Designing a minibinder against host attachment protein

The target is a bacterial host attachment protein, and the sequence shown may be one domain of it.

Target sequence: MTALRLCHDAWIVVCDAMKVLFLRNAGDARLPDLRVIERMDAPDSGRTSDQGTDRPGLLQNRSAPASTIEQTDWHDQAKDDFALRIAGRLDQLHREGPASPIVLVAPPRILGSLRRALGPAASASVEAEIAKDLTKHPVHEIERLLTAGR

Starting minibinder, 65 residues: QPPDRSGIYFVTDRLPDGRELYYIEVNFYDDDDDDVFYIRFPVRNRTDATFERLLEAALAILAAR

Backbone model:
């Protein structure tokens, strides 16, 4: 498929709410060779507070915000926080090399968060967004799915 | 393969910082996931020099389904 030609050195960022793979095409559009450059996992949103519950400085000091119920906001914040980490790392990786094309592959909500979080240079290099979670596939299957035109 | 759930659209997305982003979007149904998904190609505007090329690419993707 000519529209999804993966140029040499293109970044392919494949993520969902749980993890991200930063892939780089060491090949070219005719013979792709996607390699994992970096992998990040989202922190476990239900477990990260184990260490902070009994700290002495916790302080008698905390005034509760006015009336609140925060369950939904908590989960949305964790996803947004992960997208910020992904975007920040992608901004850095993109800045450190030539201005290579970027392809984003993630579920729609994550794509929205990434759009909001990417800096202008990386954002300008995005050539395609694919609203699908491909993180469950081995890299060679991801490569085949992106380049086979099916 | 029927394209009755597929389509090509010009899409605008407005970011909280006031930027507007424009796309050619291919929507289609994925039987494997029983879900609708999309591929978006950013464009600067409707008069972008790459608009016709990206539209042609989107049509080719849709036809391959």
């Amino acid at each position: 498929m000519t529209a999804l030609r993966l140029c040499h050195d293109a970044w392919i960022v494949v993520c969902d709410a749980m993890k991200v793979l930063f892939l780089r095409n060491a090949g070219d559009a005719r013979l792709p060779d996607l390699r994992v450059i970096e992998r990040m996992d989202a922190p476990d949103s239900g477990r990260t507070s184990d260490q902070g519950t009994d700290r002495p400085g916790l302080l008698q000091n905390r005034s509760a915000p006015a009336s609140t119920i925060e369950q939904t906001d908590w989960h949305d914040q964790a996803k947004d926080d992960f997208a910020l980490r992904i975007a920040g790392r992608l901004d850095q990786l993109h800045r450190e090399g030539p201005a290579s094309p970027i392809v984003l592959v993630a579920p729609p909500r994550i794509l929205g968060s990434l759009r909001r979080a990417l800096g202008p240079a990386a954002s300008a290099s995005v050539e395609a967004e694919i609203a699908k979670d491909l993180t469950k596939h081995p890299v060679h299957e991801i490569e085949r799915l992106l380049t086979a035109g099916r | 393969q029927p394209p009755d759930r597929s389509g090509i659209y010009f899409v605008t997305d407005r970011l909280p910082d006031g930027r507007e982003l424009y796309y050619i979007e291919v929507n289609f149904y994925d039987d494997d996931d029983d879900d609708v998904f999309y591929i978006r190609f950013p464009v600067r505007n409707r008069t972008d020099a790459t608009f016709e090329r990206l539209l042609e690419a989107a049509l080719a993707i849709l036809a391959a389904r």

Every structure and outcome here is computed by a structure prediction model, and none has been tested in the laboratory.

1. We begin with the starting design as the running best and change Ile39 to Glu, in the binder's strand 3. Should we label this mutant a gain, a loss or neutral for predicted binding?

Result: Loss, as predicted. Ile39 packs against the target's Ile130. With Glu39, the model no longer places the binder with confidence, so no new contacts can be read. A likely reason is that a charged side chain suits a greasy neighbor poorly. The starting design stays the running best.

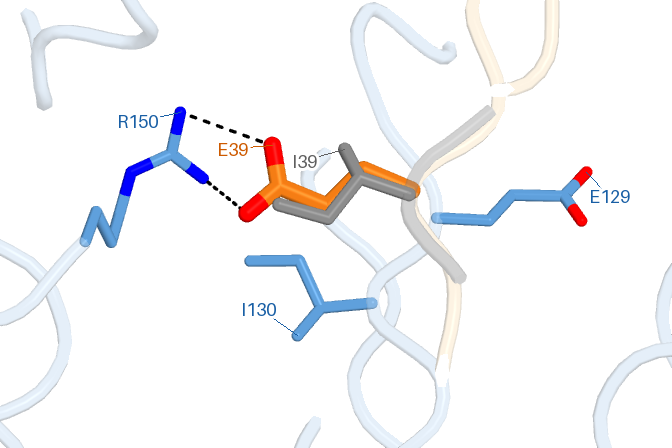
Ile39 to Glu, with the old side chain gray, the new one orange and the target's Glu129, Ile130 and Arg150 blue. Dashes in these pictures mark polar contacts in a single prediction; the discussion ignores those that don't recur across predictions.

2. Next door in strand 3, we change the binder's Arg40 to Gln. Is this mutant predicted to bind more strongly than the running best?

Result: No, it is predicted to be weaker. Arg40 pairs with the target's Glu129, backbone to backbone, while its side chain lies near Arg115, which carries the same charge. Removing a like charge might sound helpful, yet the Gln40 mutant has no reliable modelled placement. The contacts do not explain the loss. Arg40 stays.

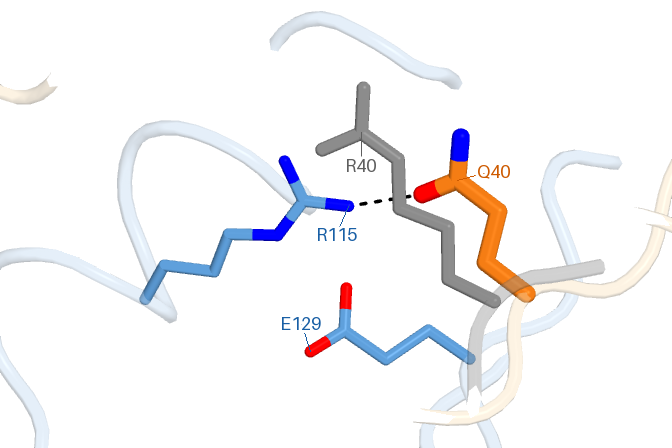
Close-up of Arg40 to Gln, with the target's Arg115 and Glu129.

3. Suppose we need a binder at least as good as the running best. We change Tyr38 to Thr, again in strand 3. Does the mutant clear that bar?

Result: Yes, it is predicted to match it. Tyr38 packs on the target's Leu111 and Ala131 and forms a backbone-to-backbone hydrogen bond with Ala131. Thr38 gives up the packing but keeps the hydrogen bond. Elsewhere, the binder's Tyr23 now packs on Glu129 and Phe37 on Ile130, which may make up for the lost ring. A tie replaces nothing, so Tyr38 remains.

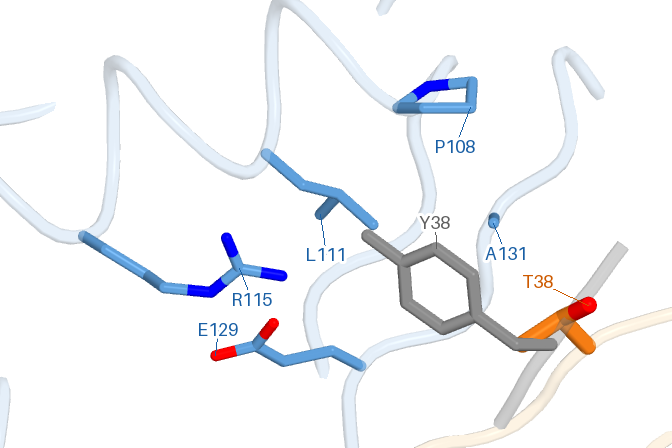
Close-up of Tyr38 to Thr, with the target's Pro108, Leu111, Arg115, Glu129 and Ala131.

4. Now we change Phe41 to Asn, further along strand 3. Gain, loss or neutral?

Result: Loss, by prediction. Phe41 packs on the target's Ala3 and Ala128. The Asn41 mutant gives no dependable model of the interface, so its contacts are unknown. Asn is smaller and polar, and probably makes a poor substitute for an aromatic ring beside two alanines. The running best keeps Phe41.

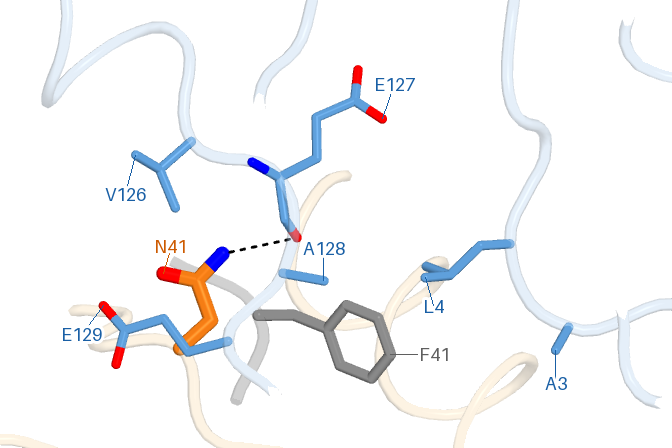
Close-up of Phe41 to Asn, with the target's Ala3, Leu4, Val126, Glu127, Ala128 and Glu129.

5. In a binder loop, we change Asp33 to Glu. Is this mutant predicted to be the stronger binder?

Result: No, the two are predicted to be equivalent. Asp33 forms a salt bridge with the target's Lys132, whereas Glu33 only grazes that lysine. The negative charge is still there, which may be why so little is lost. The running best keeps Asp33.

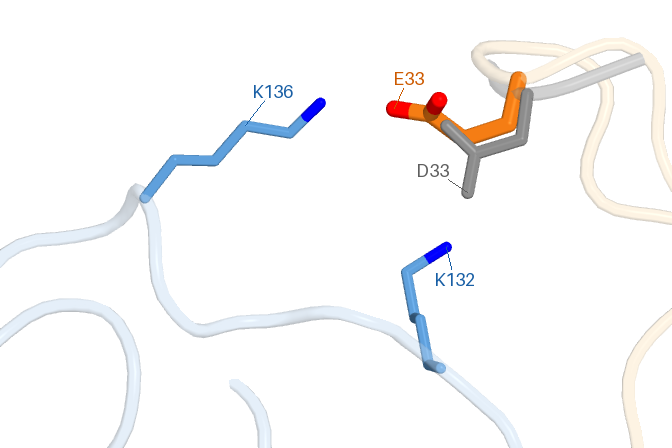
Close-up of Asp33 to Glu, with the target's Lys132 and Lys136.

6. Three changes come together here: Asp13 to Glu in strand 1, Asp32 to Glu in a loop, and Phe37 to Val in strand 3. Is the mutant at least as good as the running best?

Result: Yes, and it is predicted to surpass it. Glu13 keeps the salt bridge that Asp13 has with the target's Arg115 and also packs on it. Asp32 has no steady contact, while Glu32 forms a salt bridge with Arg144, though it also sits near the like-charged Glu141. Val37 packs on Lys132, where Phe37 only brushes Ala131. The binder's Tyr23 now packs on Glu129 too. The longer acids may reach the arginines better, but the trial cannot divide the credit. All three changes are carried forward.

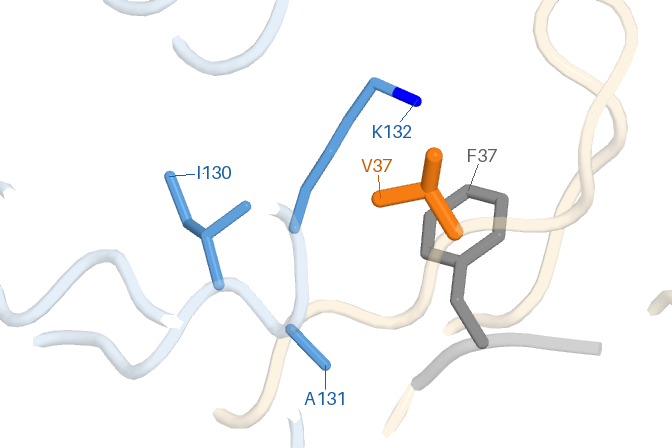
Close-up of Phe37 to Val, with the target's Ile130, Ala131 and Lys132.

7. We turn to helix 1 and change the binder's Ala57 to Arg. What label does this mutant deserve?

Result: Gain, as predicted. Ala57 packs on the target's Ala3; Arg57 touches Ala3 and Arg5 only lightly. Meanwhile the binder's Glu32 loses its salt bridge with Arg144 and its closeness to Glu141. On paper that looks like a poor trade, so the contacts do not explain the improvement. Arg57 joins the running best.

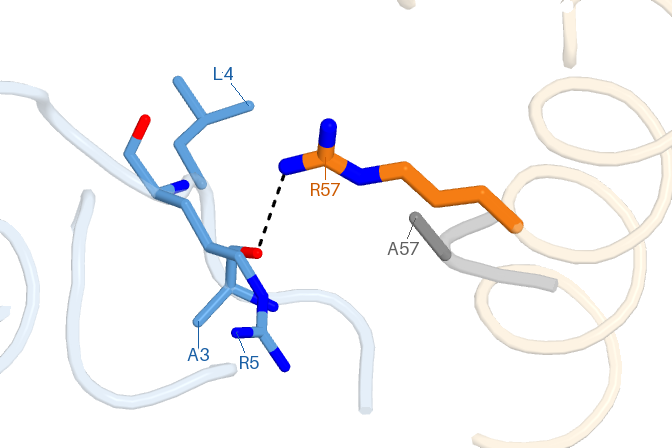
Close-up of Ala57 to Arg, with the target's Ala3, Leu4 and Arg5.

8. At the binder's last residue, in a loop, we change Arg65 to Gln. Is the mutant predicted to be stronger than the running best?

Result: Yes, it is predicted to be stronger. Arg65 has no steady contact with the target, and Gln65 makes only a light one with Met1. The binder's Ile39 also begins to pack on the target's Thr2. These small additions may help, though they are thin evidence for the gain. Gln65 is carried forward.

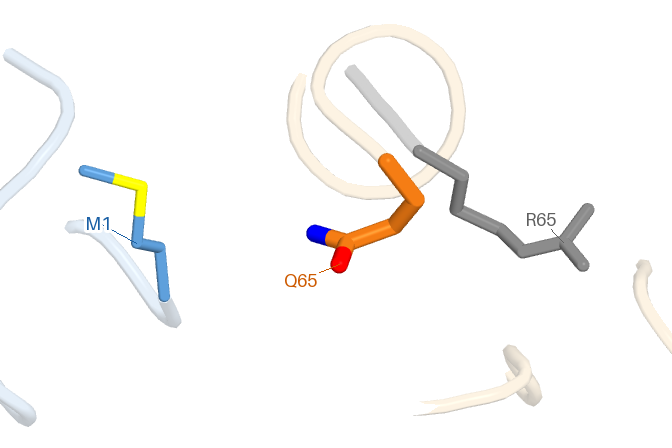
Close-up of Arg65 to Gln, with the target's Met1.

9. Four changes now: Tyr23 to Ala in strand 2, and Tyr38 to Thr, Ile39 to Val and Pro42 to Arg in strand 3. Does the mutant at least equal the running best?

Result: Yes, it is predicted to match it. Ala23 loses the hydrogen bonds that Tyr23 makes to the target's Arg115 and Glu129, along with its packing on Glu129. Thr38 loses packing on Pro108, Leu111 and Ala131 but keeps its backbone pairing with Ala131. Val39 still packs on Ile130, though no longer on Thr2. Arg42 keeps Pro42's packing on Val126 and Glu127, and adds a hydrogen bond to the backbone of Ser123, backbone pairing with Glu127 and a salt bridge with Glu129. Perhaps these gains offset the losses. None of the four is kept.

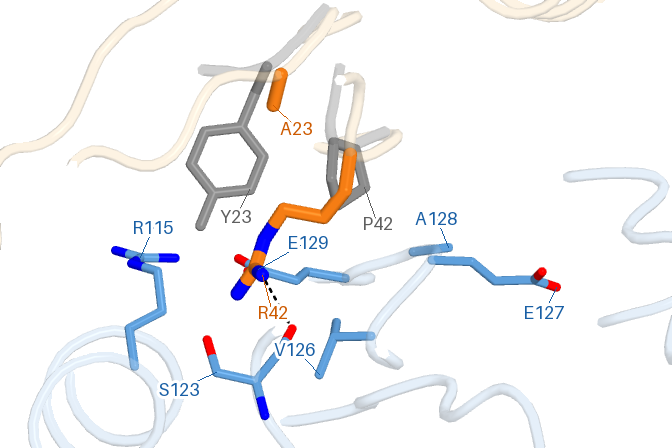
Close-up of Pro42 to Arg and Tyr23 to Ala, with the target's Arg115, Ser123, Val126, Glu127, Ala128 and Glu129.

10. Back at the binder's end, we change Gln65 to Trp. Gain, loss or neutral?

Result: Loss, by prediction. Gln65's light touch on the target's Met1 disappears, and Trp65 finds no steady contact of its own. The binder's Ile61 now packs on Ala3, but Ile39 no longer packs on Thr2. The large ring may simply have no good place to rest. Gln65 stays.

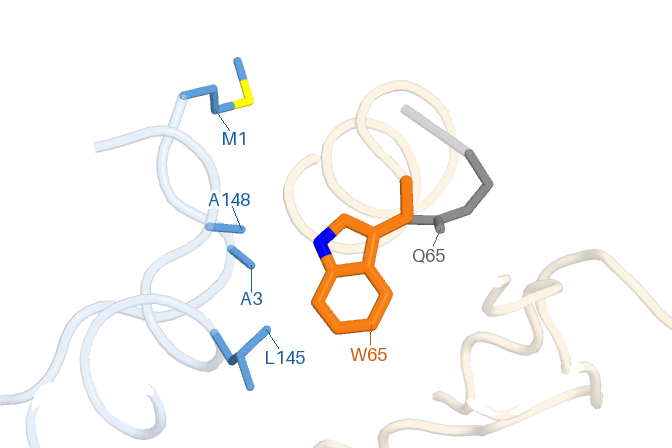
Close-up of Gln65 to Trp, with the target's Met1, Ala3, Leu145 and Ala148.

11. In helix 1, we change the binder's Ala60 to Arg. Is this mutant the stronger binder, on prediction?

Result: No, it is predicted to be equivalent. Neither Ala60 nor Arg60 has a steady contact with the target. The one addition is elsewhere, where the binder's Tyr23 packs on Arg115. A side chain that does not reach the target would plausibly change little. The running best keeps Ala60.

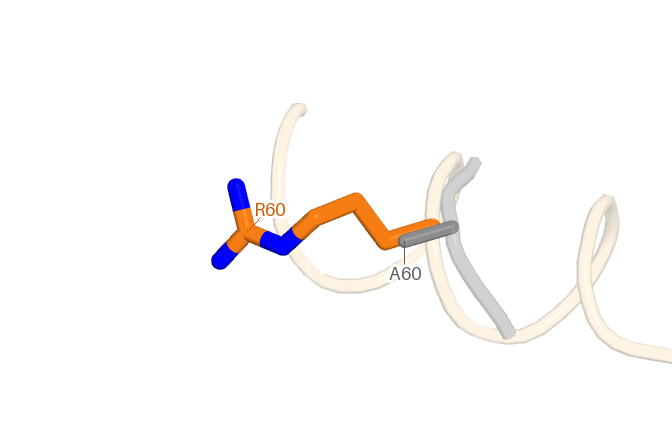
Close-up of Ala60 to Arg, where no target residue is close enough to be drawn.

12. We met Pro42 to Arg among four changes; here it stands alone, in strand 3. Does the mutant hold up against the running best?

Result: Yes, and it is predicted to surpass it. Pro42 packs on the target's Val126 and Glu127. Arg42 keeps the packing on Glu127, pairs with it backbone to backbone, and forms a side-chain hydrogen bond to the backbone of Ser123. In exchange, the binder's Ile39 loses Thr2 and Phe41 loses Ala128. A long, polar side chain can probably make hydrogen bonds here that proline's cannot. Arg42 joins the running best.

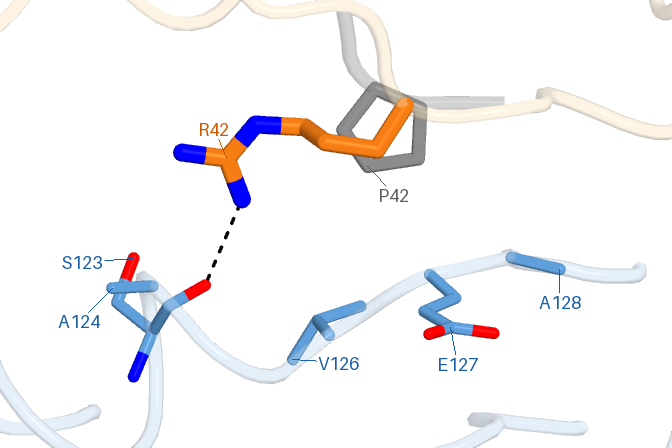
Close-up of Pro42 to Arg, with the target's Ser123, Ala124, Val126, Glu127 and Ala128.

13. Another four changes: Pro16 to Ala and Glu32 to Lys in loops, Tyr38 to Phe in strand 3, and Arg57 to Phe in helix 1. How do we label this mutant?

Result: Loss, and a large one by prediction. Ala16 gives up Pro16's packing on the target's Arg116. Glu32 lightly touches Lys132 and His137; Lys32 instead forms a salt bridge with Glu141 but sits near the like-charged Arg144. Phe38 keeps the backbone pairing with Ala131 but loses Tyr38's hydrogen bond to Arg115 and its packing on Pro108, Leu111 and Ala131. Phe57 packs on Ala3, where Arg57 only skims Ala3, Leu4 and Arg5. The binder's Asp33 gains packing and a salt bridge with Lys132, and Phe41 packs on Ala128. The whole binder also shifts on the target, so no single change can be blamed. None is kept.

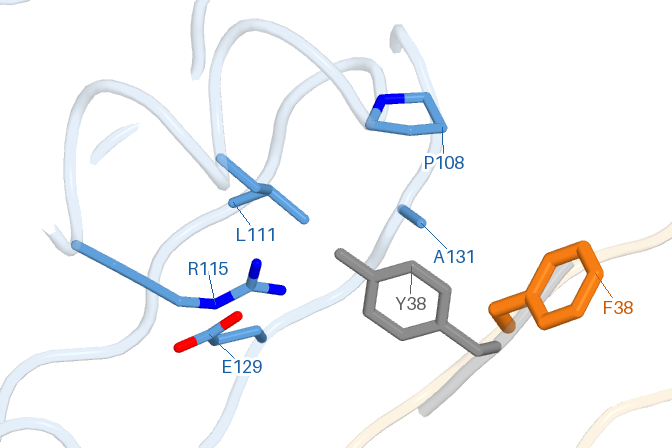
Close-up of Tyr38 to Phe, with the target's Pro108, Leu111, Arg115, Glu129 and Ala131.

14. Three changes: Glu13 to Phe in strand 1, Leu21 to Tyr in strand 2, and Tyr38 to Asn in strand 3. Is the mutant predicted to beat the running best?

Result: No, it is predicted to be far weaker. Phe13 still packs on the target's Arg115 but cannot keep Glu13's salt bridge. Tyr21 holds Leu21's packing on Arg115 and adds a hydrogen bond to Ser123. Asn38 retains the backbone pairing and packing at Ala131, but loses Pro108, Leu111 and the hydrogen bond to Arg115. The binder's Arg19 switches its hydrogen bond from Ser123 to the backbone of Arg116, Pro16 loses Arg116, and Asp33 gains a salt bridge with Lys132. Losing the negative charge opposite Arg115 may contribute, but the changes are not separated. The running best is unchanged.

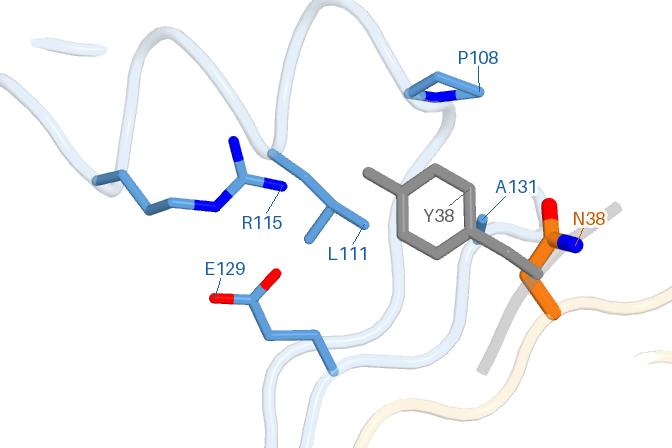
Close-up of Tyr38 to Asn, with the target's Pro108, Leu111, Arg115, Glu129 and Ala131.

15. Four changes, all in helix 1: Thr50 to Ser, Leu54 to Ala, Ala60 to Arg and Ile61 to Val. Is this mutant at least as good as the running best?

Result: Yes, and it is predicted to surpass it. Positions 50 and 54 have no steady contact with the target before or after. Arg60 comes near the target's Arg5, a like charge, while Val61 packs on Thr2, where Ile61 has no steady contact. In strand 3, the binder's Ile39 packs on Thr2 again, Phe41 on Ala128 again, and Arg42 adds a hydrogen bond to the backbone of Val126. This fuller packing may underlie the gain, but no one change earns the credit. All four are carried forward.

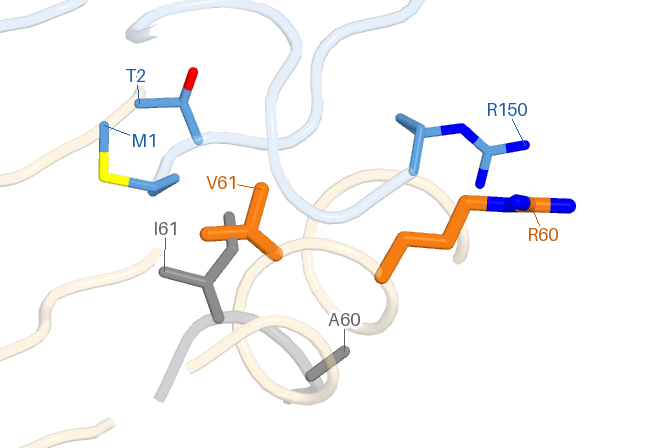
Close-up of Ile61 to Val and Ala60 to Arg, with the target's Met1, Thr2 and Arg150.

16. Three changes: Asn27 to Ser in strand 2, Tyr38 to Thr in strand 3, and Leu59 to Arg in helix 1. Gain, loss or neutral?

Result: Neutral, by prediction. Positions 27 and 59 have no steady contact with the target in either design. Thr38 loses Tyr38's packing on Pro108, Leu111 and Ala131 but keeps the backbone pairing with Ala131. That surviving pairing may be what matters most at position 38. The running best keeps its own residues.

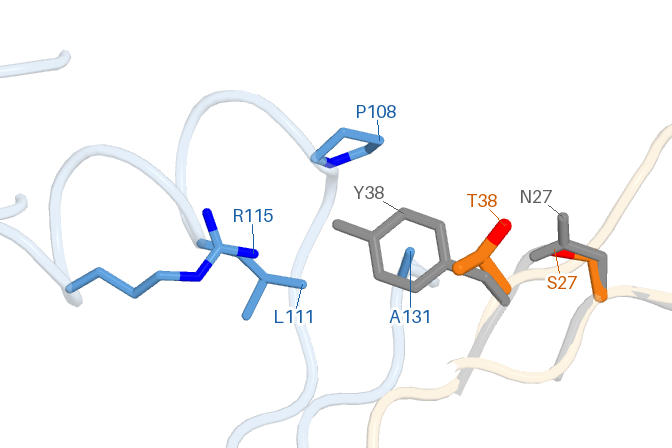
Close-up of Tyr38 to Thr and Asn27 to Ser, with the target's Pro108, Leu111, Arg115 and Ala131.

17. In strand 2, we change the binder's Arg19 to Phe. Is the mutant predicted to be stronger than the running best?

Result: No, it is predicted to be equivalent. Arg19 packs on the target's Pro120 and hydrogen-bonds to Ser123; Phe19 has no steady contact. The binder's Leu15 also loses Arg116, while Arg60 gains packing on Ala3. The contacts lost outnumber those gained, so they do not explain the tie. Arg19 stays.

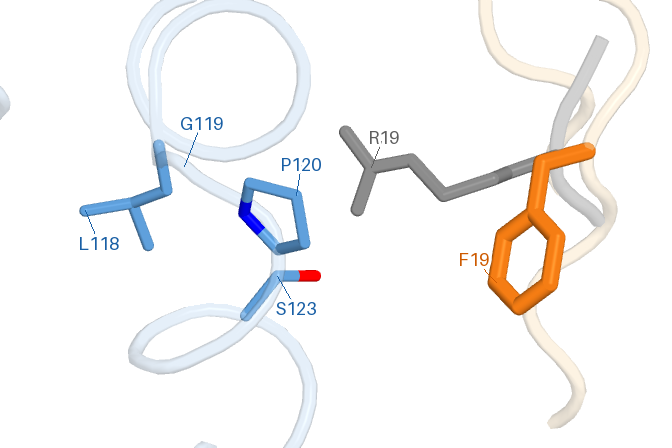
Close-up of Arg19 to Phe, with the target's Leu118, Gly119, Pro120 and Ser123.

18. Three neighbors in strand 3 change at once: Arg40 to His, Phe41 to Lys and Arg42 to Leu. Does the mutant reach the level of the running best?

Result: No, it is predicted to fall far short. Arg40 pairs with the target's Glu129 through its backbone, Phe41 packs on Leu4 and Ala128, and Arg42 pairs with Glu127 and hydrogen-bonds to the backbones of Ser123 and Val126. In the mutant, none of the three new residues can be placed reliably. Charged Lys41 is probably a poor stand-in for a ring that packs on Leu4 and Ala128, but the three changes are not separated. The running best stands.

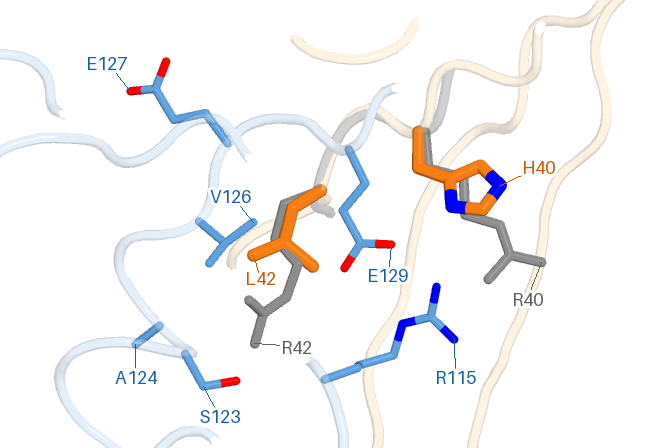
Close-up of Arg42 to Leu and Arg40 to His, with the target's Arg115, Ser123, Ala124, Val126, Glu127 and Glu129.

The overall best is therefore the mutant from question 15, predicted to be far better than the starting design. It carries Glu13, Glu32, Val37, Arg42, Ser50, Ala54, Arg57, Arg60, Val61 and Gln65.

Final design: QPPDRSGIYFVTERLPDGRELYYIEVNFYDDEDDDVVYIRFRVRNRTDASFERALERALRVLAAQ

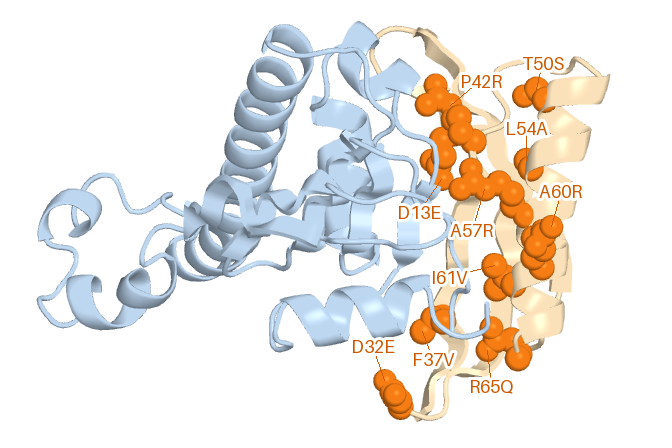
The whole final complex, with the target pale blue, the binder pale orange, and the side chains that differ from the start as orange spheres.

What does this target want from a binder? Above all, the predictions favor a well-kept strand 3, whose backbone pairs with the target's Glu127, Glu129 and Ala131. Position 39 should be greasy: Ile serves well, Val appears in a tied group, and Glu loses. Position 41 favors Phe; Asn loses, and Lys appears only in a failing group. Position 40 favors Arg over Gln, for reasons the contacts leave unclear. Position 42 favors Arg, which wins alone and reaches the backbones of Ser123 and Val126. Position 38 is more forgiving: Thr ties every time it appears, while Phe and Asn occur only in groups that fail badly.

Around this core, an acid at position 13 suits the target's Arg115, and one at position 33 suits Lys132, with Asp and Glu predicted equal at 33. Near the target's first residues, the predictions favor Arg at 57 and Gln at 65, and disfavor Trp at 65. Arg60 and Val61 come with a winning group, but Arg60 alone only ties, so their separate worth is open. What to avoid is charge or polarity where strand 3 packs on greasy residues and, more tentatively, losing the acid that faces Arg115.